# Side-chain replacements in a nanobody against Ivy

The site on Ivy, the inhibitor of vertebrate lysozyme from the Cyanobacteriota/Melainabacteria group, posed a mixed chemical problem: a largely nonpolar patch lay beside positively charged lysine and arginine side chains, and a single nanobody (VHH) surface had to accommodate both. All structures and outcomes here came from computation, not from measurement.

Target sequence: MKTIKAFAVLGLLSILNACSGSAVAAENYPFEIKKANRAALRTYQKIVPATYMAMPWIYTLEGTSPPMSITKFKGKDFYYGSVCMPHNCGGNTVIFLIAKDASSAYGLLCSDSLTKGKEVEFGAHDDAAKKLMEKQLAN

Starting nanobody: QVQLVESGGALVQPGGSLRLSCAASGFTSNDYPLRWYRQAPGKEREWVAGMYVPTGYKSYEDSVKGRFTISRDDARNTVYLQMNSLKPEDTAVYYCNVFTDDDYWGQGTQVTVSS

Predicted complex (target, then binder):
């Protein structure tokens, strides 16, 4: 009885720690990468075509987005997510894979207004990265 | 020392025009986008227009296309935002922004559009 109450209290502390870790880590949304991991963002920025550099939702991932995830890709942890054009999310999306160790990045832009609905890859072509990013478009 | 200084904000009537200026100094290169943002009271700051300085490539948020024009004076390292056909919803503090290794913001200039 008393030991069970102690486990329940520790369980609540564990829940609080998990919530605190996930919410306060400031790596839940794409726009937070700029402050949380500047080196990783810079690796992504190097592959962004110049024509899109003035657009914050593409260049700094500062746009409308759901929470991003961390995924294993090629043996490393990657930020994996999407950002859409503010006020025009339908058909205007960039998807990214950015290594947390800043070693590599991939991007996929599909935009009615910018690419006429065609997929445009950022950086070097990679079949596995492209397929993983295309899953965000299907959602 | 990097500095961005906005100017040109004023009170104007609907349908009027203003030109905002952003003077940039202290940057070691011009390899960066320069962007205009605005923030209305009680709202989040929003992107309005931008230019990638080396190429002069320009982009605009949809609600300002055809009314606002971004341009640059290379000799003075100054970027302008020409705002035409102003509407009450354009009322905001306007900021210029440069992102290089960090975000650099000006102090802002107030634009008020009211009859």
């Amino acid at each position: 009885m008393k030991t069970i109450k102690a486990f329940a209290v520790l369980g609540l502390l564990s829940i609080l720690n998990a919530c605190s870790g996930s919410a306060v880590a400031a790596e839940n949304y794409p726009f937070e990468i700029k402050k949380a991991n500047r080196a990783a963002l810079r690796t992504y920025q190097k592959i962004v075509p110049a024509t899109y550099m003035a657009m914050p939702w593409i260049y700094t991932l500062e746009g409308t987005s759901p929470p991003m995830s961390i995924t294993k890709f090629k043996g490393k942890d990657f930020y994996y997510g999407s950002v859409c054009m503010p006020h025009n999310c339908g058909g205007n999306t960039v998807i990214f894979l950015i290594a947390k160790d800043a070693s590599s990045a991939y991007g996929l832009l599909c935009s009615d207004s910018l690419t006429k609905g065609k997929e445009v890859e950022f950086g070097a072509h990679d079949d596995a990265a492209k397929k993983l990013m295309e899953k965000q478009l299907a959602n | 020392q990097v500095q961005l200084v906005e100017s040109g904000g004023a009170l104007v009537q609907p349908g009027g025009s203003l030109r905002l200026s952003c003077a940039a100094s202290g940057f070691t290169s011009n390899d960066y986008p320069l962007r205009w943002y605005r923030q209305a009271p009680g709202k989040e700051r929003e992107w309005v227009a931008g230019m990638y300085v080396p190429t002069g490539y320009k982009s605009y948020e949809d609600s300002v296309k055809g009314r606002f024009t971004i341009s640059r004076d290379d000799a003075r390292n100054t970027v302008y935002l020409q705002m035409n056909s102003l509407k009450p919803e354009d009322t905001a503090v306007y900021y210029c922004n440069v992102f290089t290794d960090d975000d650099y913001w000006g102090q802002g200039t107030q634009v008020t559009v009211s009859s």

Numbering runs sequentially along each chain, without an antibody scheme. Every replacement was in the nanobody, and each variant was built on and compared with the working design, the best one up to that point.

## R35W, K58T and F99L

With R35W, K58T and F99L, the nanobody was expected to be a stronger binder and became the working design. In CDR1, R35 had touched Ivy's P56 but held a positive charge near its K34. Tryptophan removed that charge, hydrogen-bonded to the backbone of target A54 in place of framework W47, and lay against target A54, P56, Y59 and T60. In CDR2, T58 only grazed Ivy's A54, while CDR3's L99 kept target K34 but gave up R38, L41 and T60. Tryptophan seemed the likeliest contributor, although it was not tested alone.

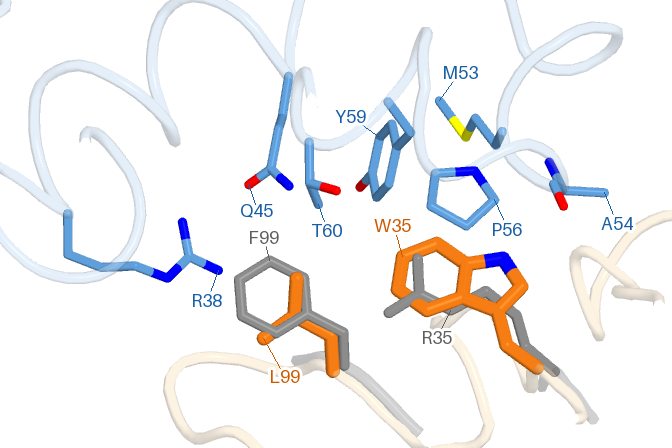
R35W and F99L near target R38, A54, P56, Y59 and T60, with old side chains gray, new ones orange and target residues blue. In every panel, a dashed line is a polar contact in that particular model; the discussion ignores those that don't recur across predictions.

## W35R and T55N

W35R with T55N was expected to give a much weaker binder. Arginine hydrogen-bonded to Ivy's T60 but lost tryptophan's broad packing and backbone bond. CDR2 position 55 skimmed target A50 either way, so the missing ring probably mattered more.

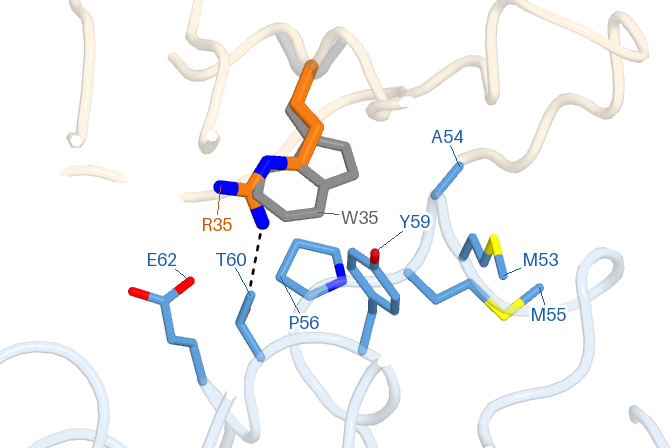
W35R beside target A54, P56, Y59 and T60.

## W35R and P54A

Pairing W35R with P54A made for a weaker predicted binder. Of tryptophan's partners, arginine retained only Ivy's P56, while the nanobody's position 54 had no lasting contact before or after. Framework W47 regained its backbone bond to the target, apparently too little to compensate.

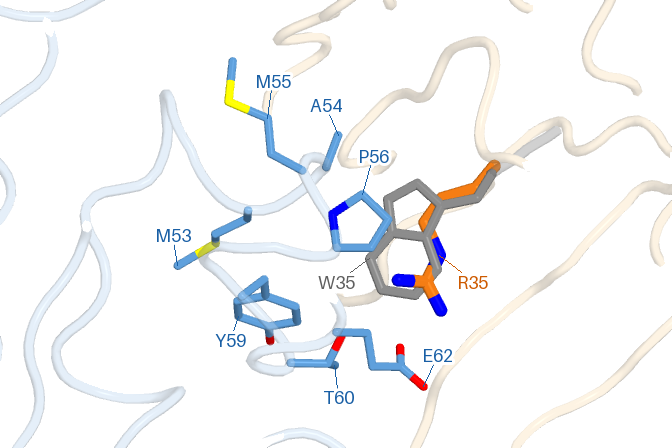
W35R facing target P56 and neighboring A54, Y59 and T60.

## Y57W and D101N

The Y57W and D101N variant was expected to be a far weaker binder. CDR2's Y57 had rested on Ivy's A50 and T51, and CDR3's D101 had formed a salt bridge with its R42. Added bulk or lost charge could have been responsible, but the variant could not be placed reliably on the target.

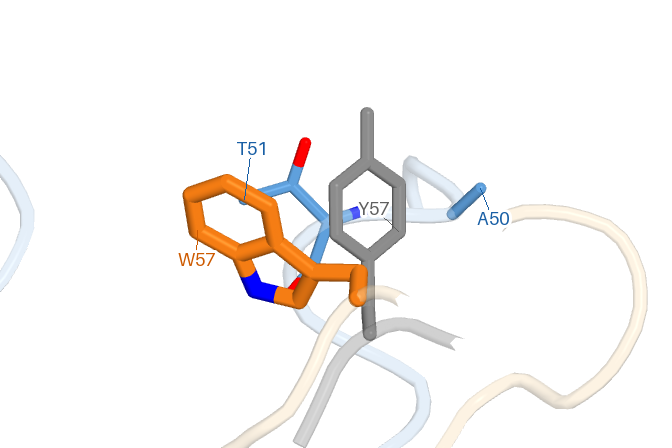
Y57W beside target A50 and T51.

## W35L and Y57Q

A much weaker binder was expected from W35L with Y57Q. Leucine reached only Ivy's A54, and glutamine merely brushed its T51, where tyrosine had covered A50 and T51. CDR3 also lost packing on target K34 and a backbone bond to R38. Nonpolar character alone seemed insufficient at position 35, though both replacements reduced contact.

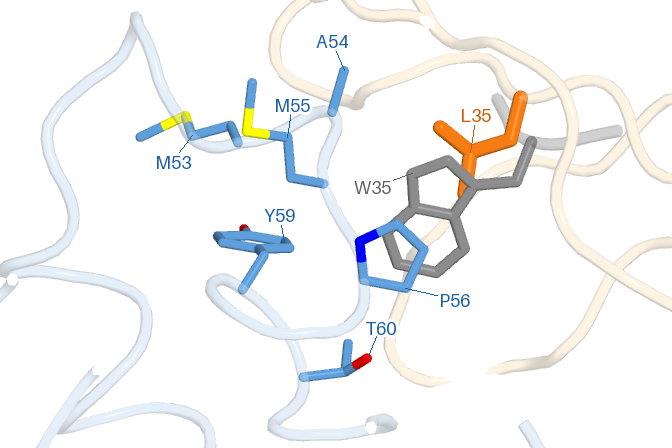
W35L near target A54, P56, Y59 and T60.

## T58L and D103A

T58L and D103A together were expected to make a far weaker binder, and no dependable binding geometry emerged. T58 had hardly met the target, whereas CDR3's D103 had formed a salt bridge with Ivy's K34. Alanine cannot pair with a charge, making it the likelier cause.

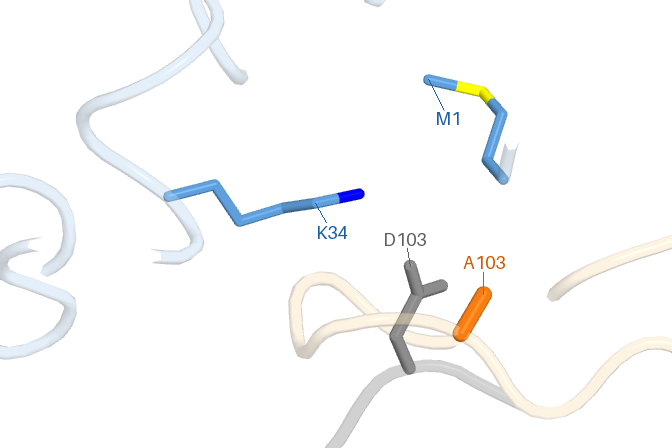
D103A near target K34, with the variant laid onto the working design's pose.

## Y52F, Y57W and S59K

The CDR2 replacements Y52F, Y57W and S59K produced a much weaker predicted binder. The original residues had together covered Ivy's A50, T51, M53, A54 and M55. The new contacts were uncertain, but a larger ring and a long, charged lysine may have fitted poorly against this mostly nonpolar stretch.

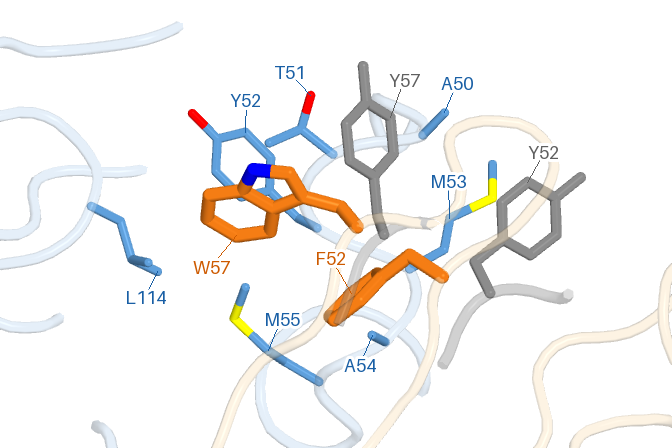
Y57W and Y52F near target A50, T51 and M53, overlaid on the working design's pose.

## Y57G and D101E

With Y57G and D101E, the nanobody was expected to be a weaker binder. Glutamate preserved the salt bridge to Ivy's R42, but glycine gave up tyrosine's packing on target A50 and T51 and scarcely reached A54. That lost surface offered the simpler explanation.

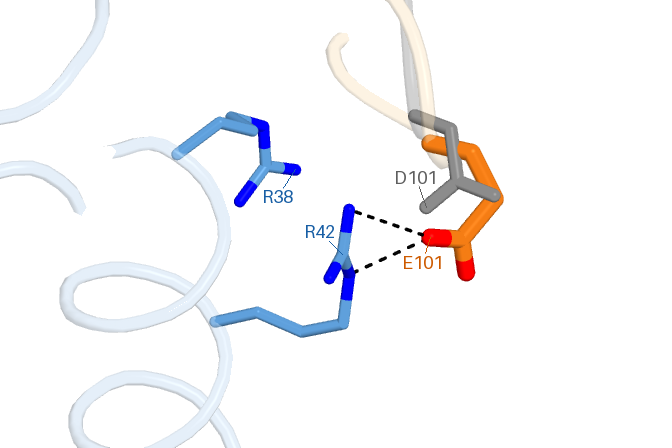
D101E beside target R38 and R42.

## S29D, W35R and T58K

Combining S29D, W35R and T58K was expected to yield a weaker binder. Neither D29 in CDR1 nor K58 in CDR2 held a steady contact. Arginine touched Ivy's A54 and P56 but left Y59 and T60, again suggesting that tryptophan's wide face suited this patch.

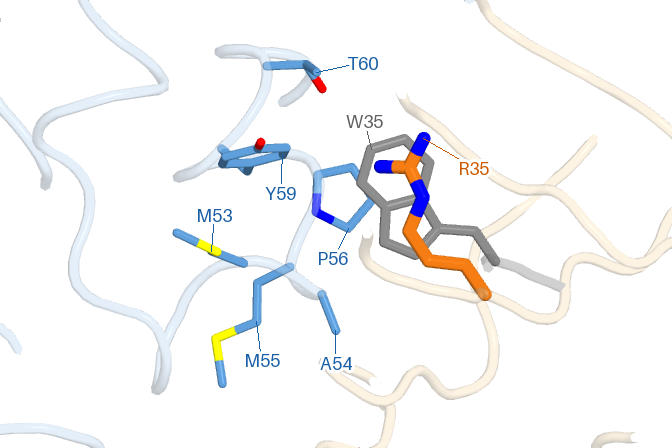
W35R among target A54, P56, Y59 and T60.

## Y57I and S59A

The variant carrying Y57I and S59A was expected to be a stronger binder, and both replacements entered the working design. Isoleucine still lay against Ivy's A50 and T51, and alanine against its A54 and M55. These unchanged partners did not explain the gain, though shedding hydroxyl groups may have lowered the cost of excluding water.

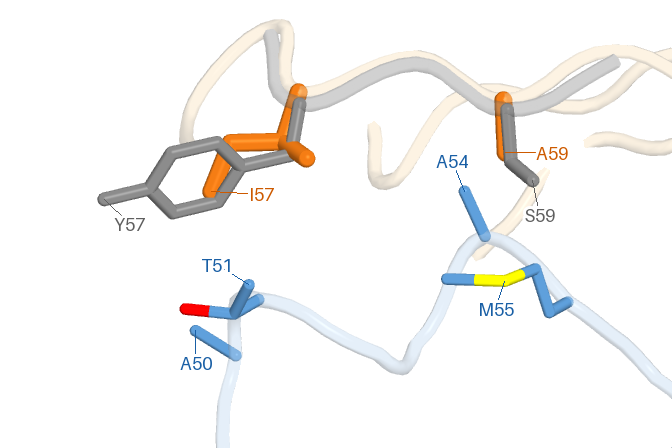
Y57I and S59A against target A50, T51, A54 and M55.

## G50S and D103A

G50S with D103A gave a far weaker predicted binder, with no trustworthy placement on Ivy. Serine added a side chain where CDR2's G50 had just reached target A54, and alanine removed the charge paired with target K34. This repeat cast further suspicion on D103A, without excluding crowding by serine.

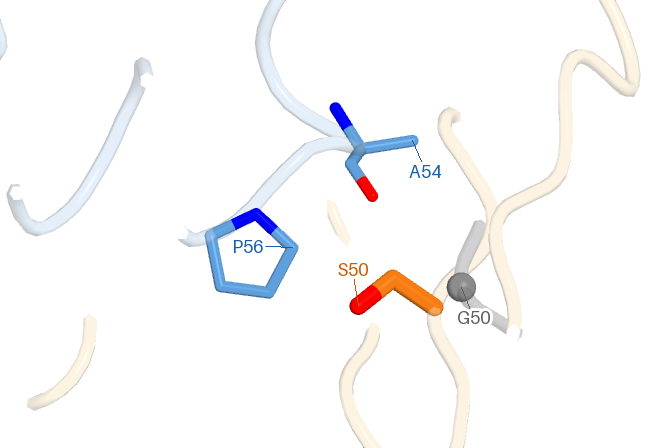
G50S near target A54 and P56.

## P33L and T100S

A weaker binder was expected from P33L and T100S. In CDR1, leucine added Ivy's M53 and A54 to proline's contact with Y59, while serine in CDR3 kept the backbone bond to target R38. However, the nanobody's I57 lost target T51 and its L99 lost target R38, so local gains may have disturbed the wider fit.

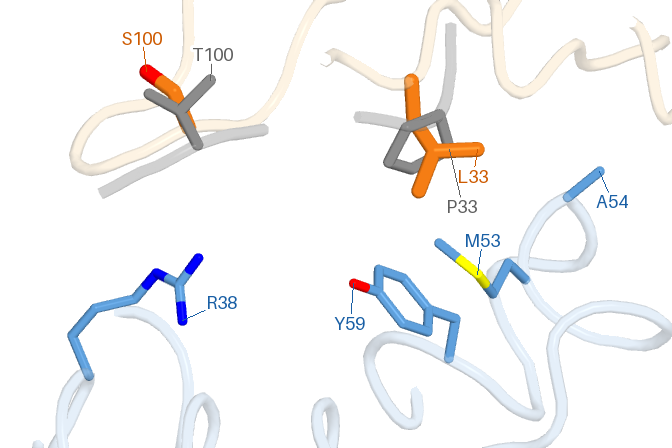
P33L and T100S with target R38, M53, A54 and Y59.

## Y52L and A59M

Y52L and A59M were expected to make a much weaker binder. The nanobody's Y52 had lain on target A50 and M53, and its A59 on target A54 and M55. Methionine may have been too long for alanine's space, but the modelled complex was too uncertain to show this.

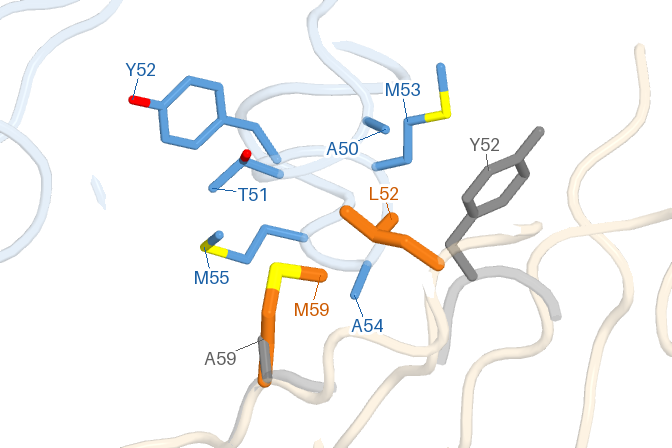
Y52L and A59M near target A50, M53, A54 and M55, superimposed on the working design's pose.

## P33L and D101Q

With P33L and D101Q, the expectation was a weaker binder. Leucine added contact with Ivy's M53, but neutral glutamine traded the salt bridge to its R42 for glancing contact with R38 and R42. The nanobody's L99 also left target K34 and R38, suggesting a loosened CDR3.

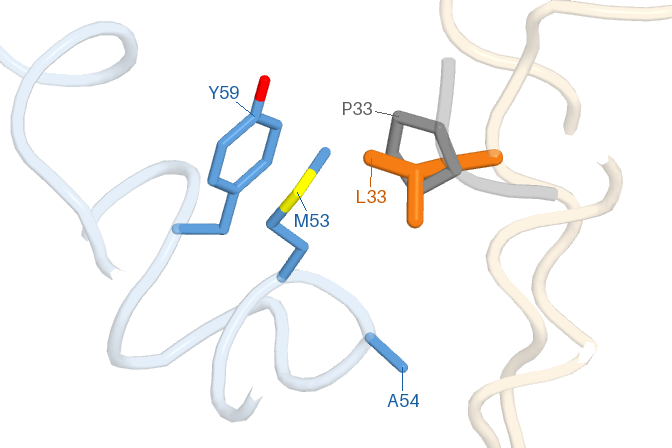
P33L beside target M53, A54 and Y59.

## Y52L and P54R

Y52L paired with P54R was expected to be a stronger binder and became the working design. Leucine kept tyrosine's partners, Ivy's A50 and M53, while arginine, like the proline before it, made no lasting contact. The nanobody shifted on the target, but the contacts left the gain unexplained. Leucine's acceptance here pointed toward A59M as the earlier liability.

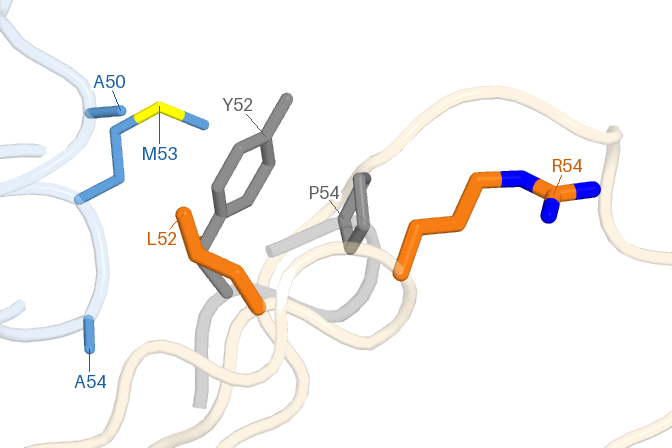
Y52L and P54R near target A50, M53 and A54.

## L52P and A59T

L52P with A59T was expected to be a far weaker binder, and its position on Ivy was unresolved. The replaced residues had covered target A50, M53, A54 and M55. Proline may have distorted the CDR2 backbone, or branched threonine may have crowded alanine's space.

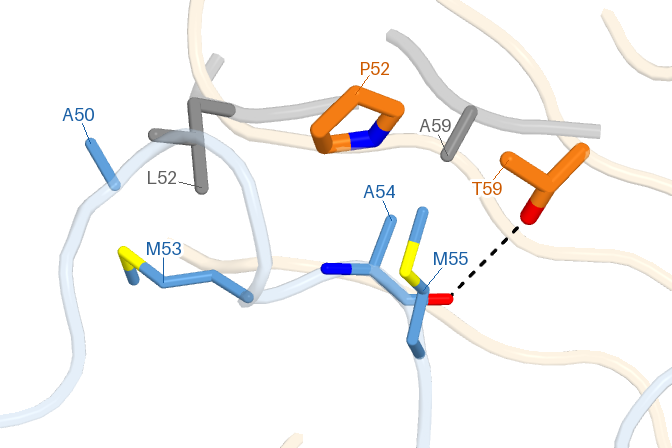
A59T and L52P beside target A50, M53, A54 and M55.

## G50L and L99V

A much weaker binder was predicted for G50L with L99V, without a reliable arrangement of the complex. Leucine added bulk near Ivy's A54, while valine shortened a side chain that had leaned on its K34 and R38. Either could have spoiled the fit.

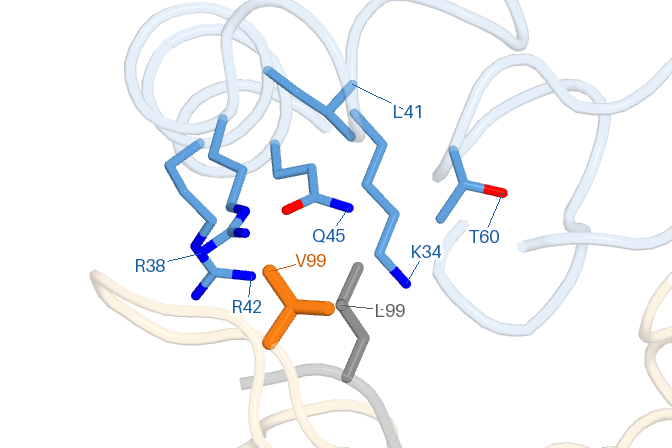
L99V among target K34, R38, L41 and T60.

## L99Y and T100P

The L99Y and T100P variant was expected to be a weaker binder. Tyrosine left Ivy's K34 and R38 for Q45, Y59 and T60, hydrogen-bonding to Q45, and proline lost the backbone bond to target R38. The nanobody shifted, and its D101 and D103 lost their salt bridges. Its D102 picked up target K34 but approached the like-charged E62, apparently a poor exchange.

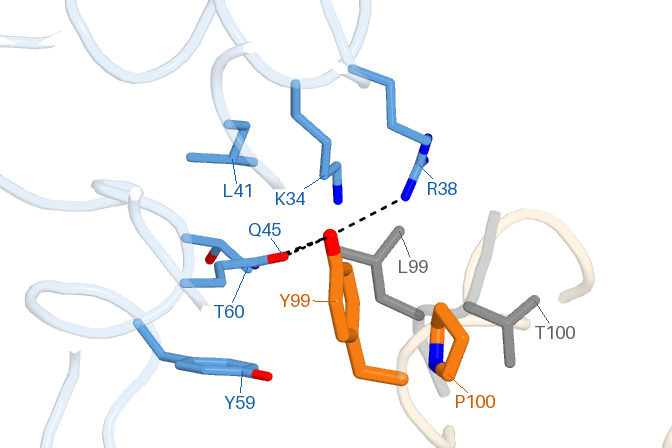
L99Y and T100P near target K34, R38, Q45, Y59 and T60.

## The resulting design and the site's preferences

The best design overall carried R35W, Y52L, P54R, Y57I, K58T, S59A and F99L. Its interface was confidently modelled, and it was expected to be a far stronger binder than the starting nanobody.

Final sequence: QVQLVESGGALVQPGGSLRLSCAASGFTSNDYPLWWYRQAPGKEREWVAGMLVRTGITAYEDSVKGRFTISRDDARNTVYLQMNSLKPEDTAVYYCNVLTDDDYWGQGTQVTVSS

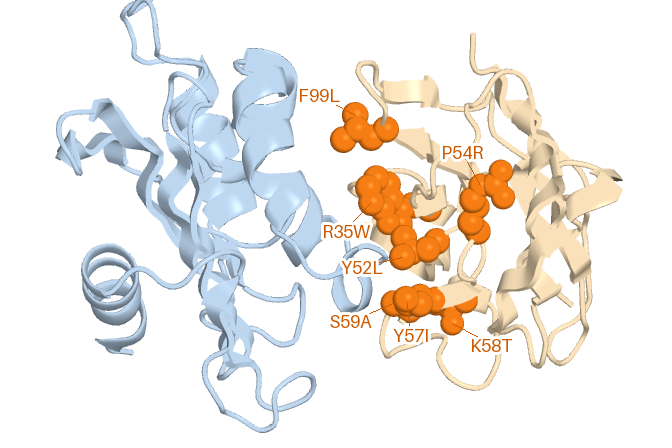
The whole final complex, with Ivy pale blue, the nanobody pale orange and side chains that differ from the start as orange spheres.

On the nonpolar side, the predictions favored tryptophan at nanobody position 35, spanning Ivy's A54, P56, Y59 and T60 and bonding to the A54 backbone. Around it, the nanobody's P33, W47, L52, I57 and small A59 covered target A50, M53, M55 and their neighbors. On the charged side, they favored leucine at 99 against target K34 and R38, a backbone bond from position 100 to target R38, and aspartates at 101 and 103 paired with target R42 and K34.

Because replacements always came in groups, the cautions were inferences. The predictions disfavored nanobodies that lost the ring at 35, neutralized 101 or 103, enlarged 33, 50 or 59, put glycine, glutamine or tryptophan at 57, or introduced proline at 52 or 100.